Q: The target is a bacterial NAD(P)H-dependent oxidoreductase: MKVAIVSSSLNPKSRSRLMAEHARLLLGKRSGVEVDFIDLQEMELPLCDGGAAYGDPYAIELNKRMEAADVYVLASPIYNYDVNASLKNAVELAGRKMENKLVGFLCAAGGAMSYMSVMPLANSLMLDFRTLVLPRFVYAAPNDWKDEAMSESVGGRIAQFCDALLDLGERISS
The starting minibinder is: GAKKAADAALKEFAKELAKLGLKEVAKLLAKYVKEALEEFKEDKEDEDDEDLEEEFEEYLIKFLKNDAKVLKKNKKNS

Modelled complex:
């Protein structure tokens, strides 16, 4: 099983990227699982324009890597009760590759009240691409951090998220 | 309100998925919806957030309905 982790934050000090890295470590320990860590900080994706942007070398690379995956983790900072613009743009460029496949979300937010912030993108994925959405996701608020160290509780929730993603992914792939 | 609808939706989808040999998938989906709701309740210590809890449950049910619909369609096409 190949899992693509999309880390969408463009902030060098991203907490959602730290969550994605933790998931990478845990998923990589499972036998028969390969992880592709797609860091959008390392890809100069054009903004989707409905045309020439699809031919950009980074857009082509993203499409190839997304197509090769069986299951997805989308890790995002929460901005304005939504995922960040870079993740939305990545979905505009390559989201069709997620058609009929499973996705799960990891979120880092500036407050405790943004729990439903993945719902707009999840709804778009469900409607446009019939993407299966893992009902469990991980939401981390500022109190879940001591500097760059995540709490034991959030770390445990990421572990449970990874188990759920793989268990469901294996059963829907067979 | 939404809790009664969620229980009914889970039971209906479990029956449909079981007919397609996907009983274990139905159990996992139901488990994950319940766990997500429990985690939300643990993080929300404010007793006045009942409307937010109901909205969150409605979204989890949307994920469940979508996943069951996709799985049923994929089995028909296999």
């Amino acid at each position: 099983m190949k899992v693509a982790i999309v880390s969408s934050s463009l902030n060098p000090k991203s907490r959602s990227r730290l969550m994605a890295e933790h998931a990478r470590l845990l998923l990589g320990k499972r036998s028969g699982v390969e992880v592709d860590f797609i860091d959008l900080q390392e890809m100069e994706l054009p903004l989707c324009d409905g045309g020439a942007a699809y031919g950009d070398p980074y857009a082509i690379e993203l499409n190839k890597r997304m197509e090769a995956a069986d299951v997805y983790v989308l890790a995002s900072p929460i901005y304005n009760y939504d995922v960040n613009a870079s993740l939305k743009n990545a979905v505009e460029l390559a989201g069709r590759k997620m058609e009929n496949k499973l996705v799960g979300f990891l979120c880092a937010a500036g407050g405790a009240m943004s729990y439903m912030s993945v719902m707009p993108l999840a709804n778009s994925l469900m409607l446009d691409f019939r993407t299966l959405v893992l009902p469990r996701f991980v939401y981390a608020a500022p109190n879940d951090w001591k500097d760059e160290a995540m709490s034991e509780s959030v770390g445990g929730r990421i572990a449970q998220f990874c188990d759920a993603l793989l268990d469901l992914g294996e059963r829907i792939s067979s | 309100g939404a809790k009664k609808a969620a229980d009914a939706a889970l039971k209906e989808f479990a029956k449909e998925l079981a007919k397609l040999g996907l009983k274990e998938v139905a159990k996992l989906l139901a488990k994950y919806v319940k766990e997500a709701l429990e985690e939300f309740k643990e993080d929300k210590e404010d007793e006045d957030d009942e409307d937010l809890e109901e909205e969150f449950e409605e979204y989890l049910i949307k994920f469940l309905k979508n996943d069951a619909k996709v799985l049923k369609k994929n089995k028909k096409n296999s």

A: All structures and binding effects here, however plausible, are computed rather than measured.

Q: The first step mutates the binder with V33E, E35A and D49S. In helix 2, V33 rests on target P135 and E35 forms a salt bridge with target R136; D49, in a loop, grazes target M113. Does the modelled complex tighten or loosen?

A: It loosens greatly, and no reliable pose emerges. A charge against proline and a lost salt bridge could both contribute. The starting design remains the parent sequence, the best so far.

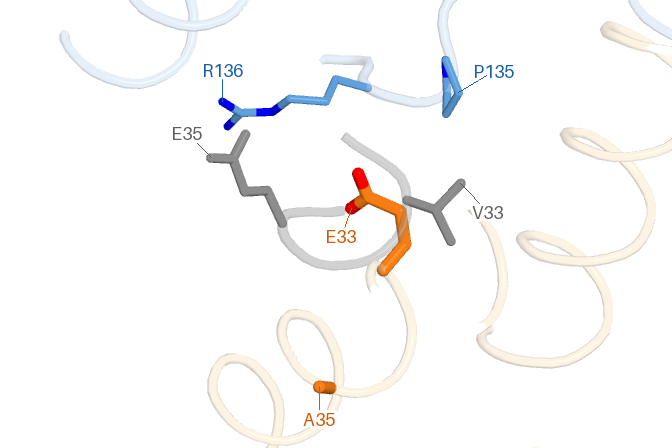
V33E and E35A overlaid on the parent's pose near P135 and R136, with old side chains gray, new ones orange and target residues blue. Throughout, dashed lines are the polar contacts of just the one model drawn; the text follows the consensus of the predictions, so the two can differ.

Q: Next come E39D, L52K and K62R. E39 pairs with target R136 and leans on R157. In helix 3, L52 lies against target M116 and K62 brushes target M126. How should this variant rank?

A: Above the parent sequence in predicted binding, so all three carry forward. The shorter D39 forms salt bridges with both arginines, which may help, though its effect isn't isolated. K52 only skims target M113, and R62 still brushes M126.

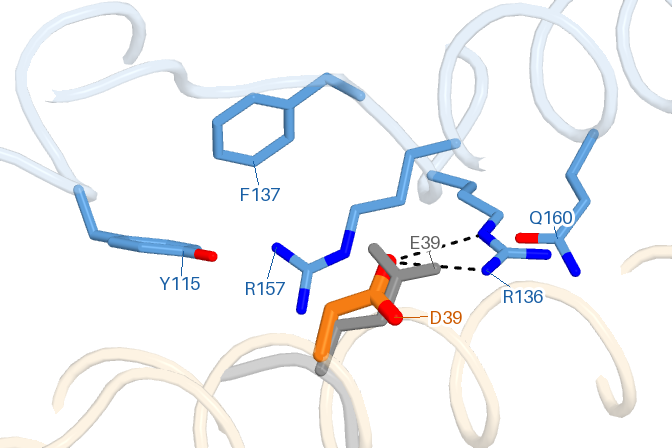
E39D beside target R136 and R157.

Q: Now L29Y, F63L and N74K. L29 contacts target P135 and L168, F63 covers target M119, A122, M126 and V133, and N74 grazes target N100. Does predicted binding go down?

A: No, it goes up, making this the parent sequence. Y29 keeps its partners, L63 settles on target V133 and P135, and K74 hydrogen-bonds to N100's backbone. That bond or a better hydrophobic fit could explain the gain.

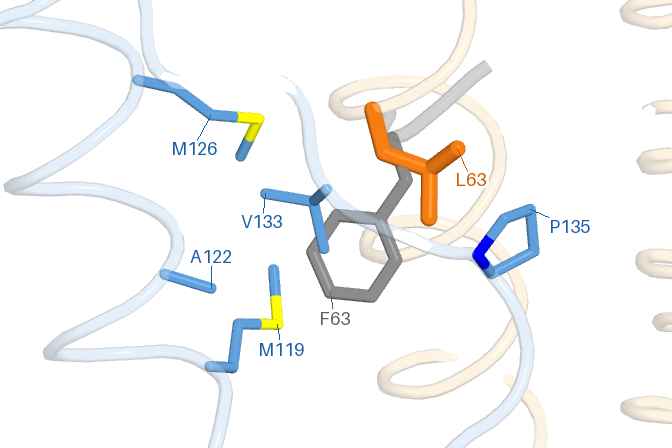
F63L among target M119, M126, V133 and P135.

Q: Take L28K, V70M and L71K. L28 touches target L168 and R171, V70 touches target N100, R130 and L132, and L71 meets target I172. Is the modelled complex tighter or looser?

A: Far looser, without a dependable pose, so they are dropped. The lysines probably put charge against hydrophobic surface, with K28 also near positive R171.

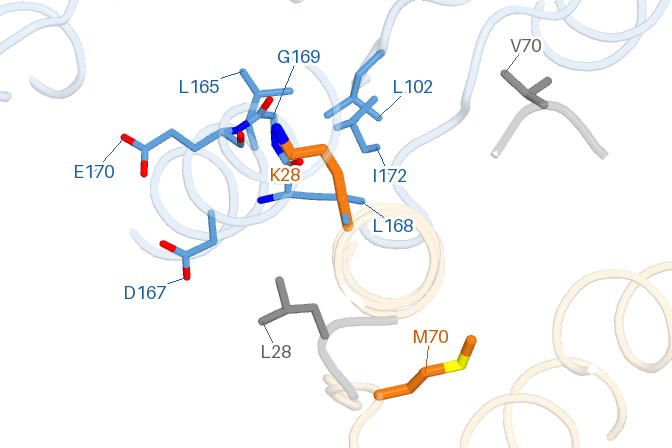
L28K and V70M overlaid on the parent's pose, with target D167, L168 and I172.

Q: Where do L63A, D67F and K69E rank? L63 sits on target V133 and P135, D67 touches target L132 and hydrogen-bonds to V133's backbone, and K69 lies near the like-charged target R130.

A: Level with the parent sequence in the prediction, so it stays. F67 reaches target L132, L168 and I172, while binder Y29 takes over bonding to V133's backbone. A63 contacts only target M126, and E69 hardly meets R130. Packing gained and lost may cancel.

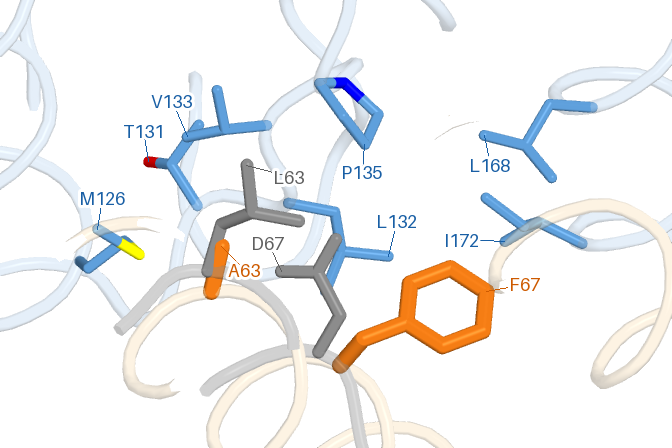
D67F and L63A with target M126, L132, V133, L168 and I172.

Q: Consider E45Y, E55S and L71D. Loop residue E45 touches target A112, E55 hydrogen-bonds to target Y81 and contacts M116, and L71 meets target I172. Does computed binding fall?

A: Yes, steeply, with no trustworthy pose, and the variant is discarded. Both charged replacements at 71 accompany a collapse, suggesting that I172 prefers a nonpolar neighbour, although neither comes alone.

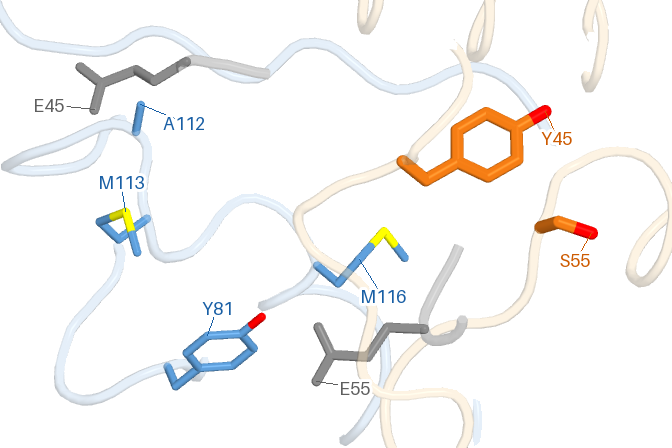
E55S and E45Y overlaid on the parent's pose near target Y81, A112 and M116.

Q: The next step is Y32M, E45D and N66Q. Y32 lies on target P135 and A164 and hydrogen-bonds to D167. E45 touches target A112. N66 contacts target M126 and hydrogen-bonds to R130 and the T131 backbone. Does the model tighten or loosen?

A: It loosens sharply, so none is kept. M32 shifts to target L134, P135 and R136, D45 makes no lasting contact, and Q66 retains only M126. Asparagine's shorter reach may suit those hydrogen bonds, but the other losses, including salt bridges to target R157, could also matter.

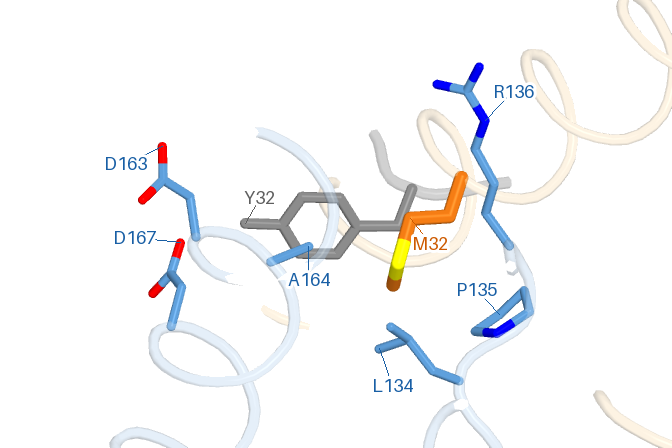
Y32M near target L134, P135, R136 and D167.

Q: How do V33W, L63E and N66W rank? V33 and L63 both touch target P135, L63 also meets V133, and N66 bonds to target R130 and T131.

A: Far below the parent sequence, with no credible predicted pose, so they are abandoned. Glutamate is probably costly on this nonpolar patch, and the bulky tryptophans may crowd the interface.

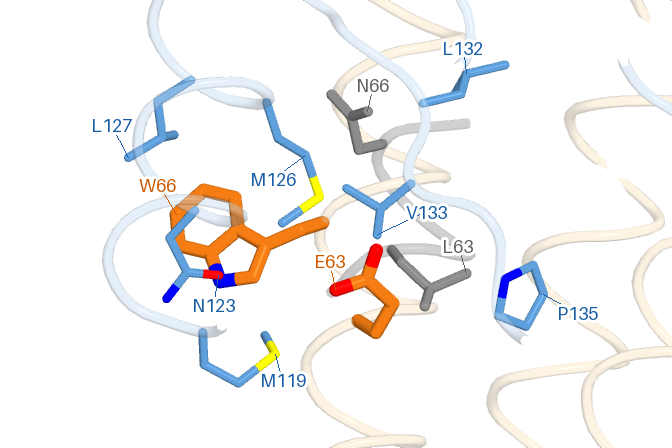
N66W and L63E by target M126, V133 and P135.

Q: Now V33W comes with E35Q and Y59D. V33 touches target P135 and E35 pairs with R136. Y59 spans target M116, V133, P135 and F137, hydrogen-bonding to the L134 and P135 backbone. Does predicted binding decline?

A: Yes, and the parent sequence stays. W33 scarcely reaches P135, Q35 trades the salt bridge for a hydrogen bond, and D59 touches only target M116 and M119. Replacing a broad ring with a small charged group among methionines is a likely cost.

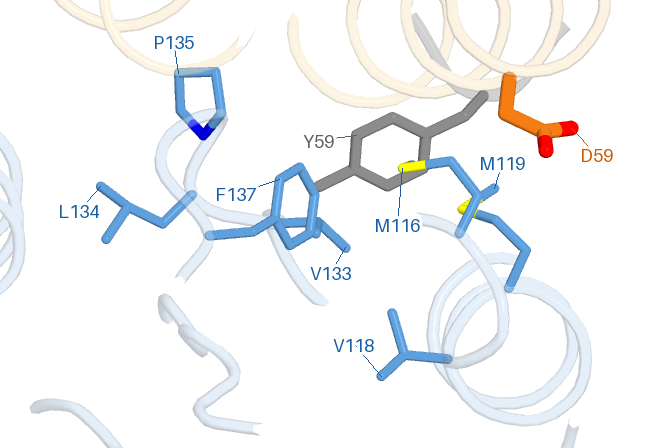
Y59D among target M116, M119, P135 and F137.

Q: What about Y32L, D43A and D67F? Y32 contacts target P135, A164 and D167; D43 touches target Y115 and pairs with R157; D67 meets target L132 and V133's backbone. Is the computed complex tighter or looser?

A: Tighter, and this becomes the parent sequence. L32 rests on target P135 and R136, and A43 keeps Y115. F67 again covers target L132, L168 and I172 as binder Y29 bonds to V133's backbone. Extra hydrophobic packing may outweigh the lost R157 salt bridges, but D67F also appears in a level variant and cannot claim sole credit.

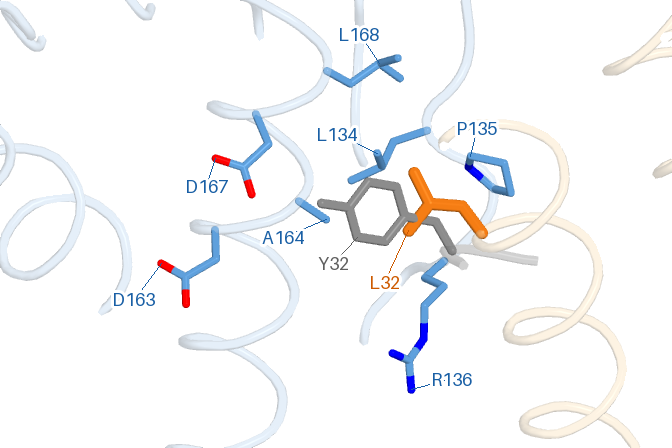
Y32L beside target P135, R136, A164 and D167.

Q: Next are A8D in helix 1, plus E54K and K69E. None of these positions steadily touches the target. Where does the variant rank?

A: Level in predicted binding, leaving the parent sequence in place. The new side chains also make no persistent contact, which presumably explains why their charges matter little.

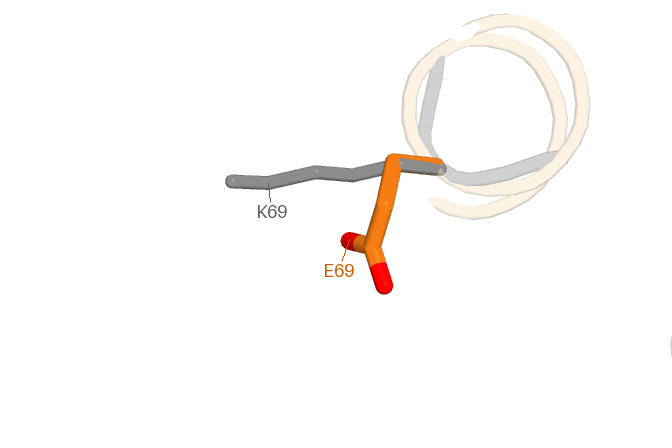
K69E, with no target residue close enough to draw.

Q: Then F40W, R62A and L63K. F40 lies on target Y115 and M116, R62 now hydrogen-bonds to target N123, and L63 contacts target M126, V133 and P135. Does modelled binding drop?

A: Yes, a long way, so none carries forward. W40 keeps the same partners and A62 touches M126. K63 bonds to N123 but brings its charge alongside target A122, M126 and V133. As with glutamate there, burying a charge is a plausible penalty.

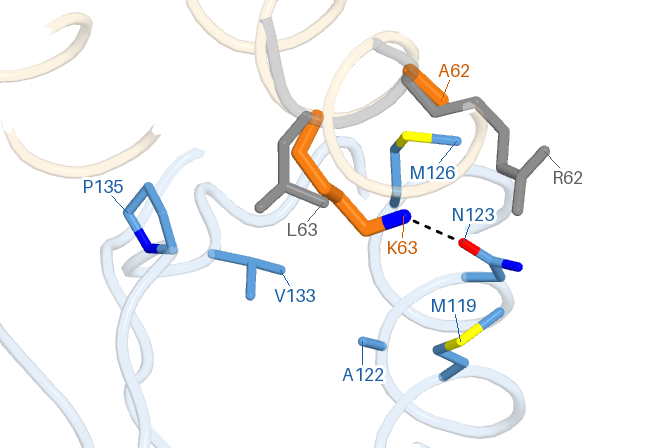
L63K and R62A near target A122, N123, M126 and V133.

Q: Take Y29A, E35D and L71V. Y29 bonds to target V133's backbone and contacts P135 and L168, E35 pairs with target R136, and L71 now only brushes target L132 and I172. Does the predicted complex tighten or loosen?

A: It loosens, and the mutations are set aside. D35 preserves the salt bridge and V71 stays marginal, while A29 barely reaches P135. Losing tyrosine's packing and hydrogen bond seems the likeliest cause.

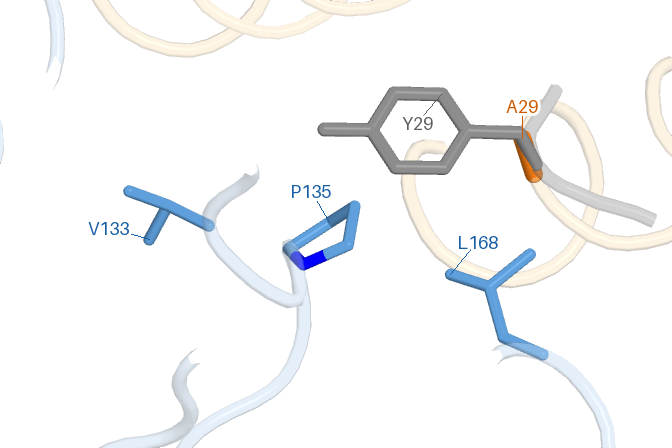
Y29A facing target V133, P135 and L168.

Q: How should E35P, K52A and L63A rank? E35 pairs with target R136, K52 now lies along target M116, and L63 touches target M126, V133 and P135.

A: Far below the parent sequence in the model, so it stays. P35 touches R136 without a salt bridge, A52 grazes M116, and A63 keeps only M126. Since L63A also occurs in a level variant, suspicion falls partly on proline, which removes the charge and can distort helix 2.

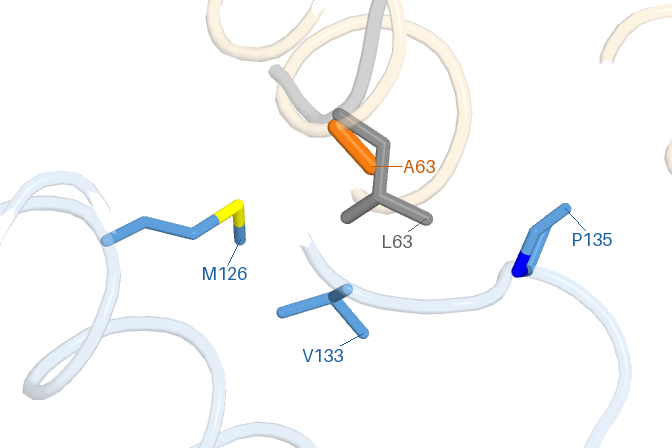
L63A with target M126, V133 and P135.

Q: Consider L32I, F40Y and L63T. L32 contacts target P135 and R136, F40 target Y115 and M116, and L63 target M126, V133 and P135. Does predicted binding go down?

A: No, it stays about level, and they are not adopted. I32 touches target L134, P135, A164 and L168, Y40 keeps Y115, and T63 keeps M126 and V133. Binder Y29 loses its backbone bond, while binder K52 and E55 gain hydrogen bonds. These uncharged substitutions seem to exchange comparable contacts.

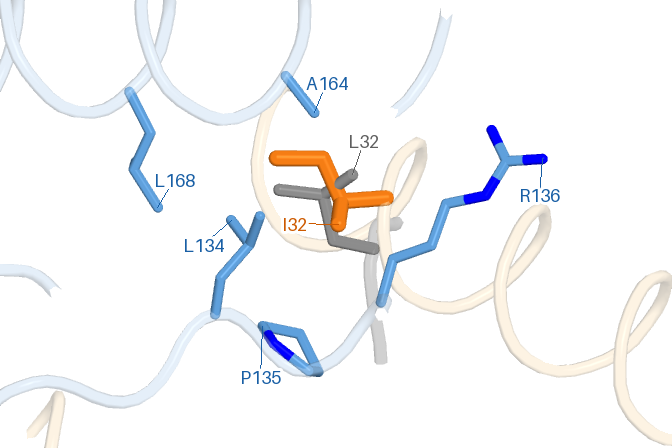
L32I among target L134, P135, A164 and L168.

Q: Which design is best overall?

A: The one carrying L29Y, Y32L, E39D, D43A, L52K, K62R, F63L, D67F and N74K, with a confidently modelled interface and far better predicted binding than the start: GAKKAADAALKEFAKELAKLGLKEVAKLYAKLVKEALEDFKEAKEDEDDEDKEEEFEEYLIRLLKNFAKVLKKKKKNS

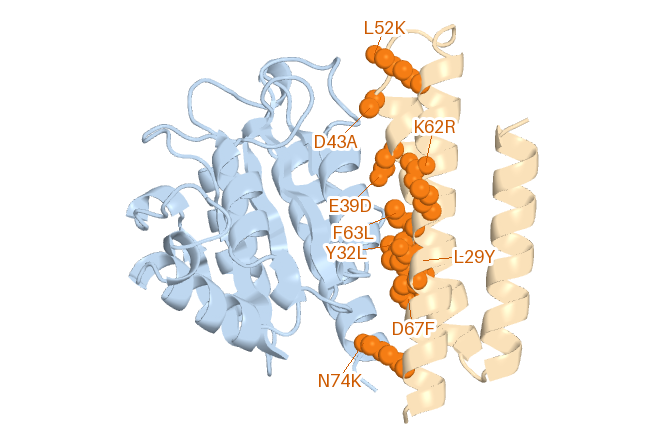
The final complex, with the target pale blue, the binder pale orange and side chains that differ from the start as orange spheres.

Q: What does this target want from a binder?

A: The predictions favor a largely hydrophobic face on helices 2 and 3, though grouped mutations leave individual roles uncertain. Binder Y29, L32 and V33 surround target P135, with L28 against target L168 and F67 spanning target L132, L168 and I172. Aromatic F40, F56 and Y59 cover the target's Y115, M116, M119 and F137. Position 63 suits an uncharged side chain, such as leucine, beside target M126 and V133.

Among polar contacts, they favor acidic residues at binder 35 and 39 facing target R136, and hydrogen bonds from Y29 and N66 to the target backbone at V133 and T131. They disfavor charges at binder 28, 33, 59, 63 and 71, tryptophan at 33, alanine at 29, larger replacements for N66, and proline within helix 2.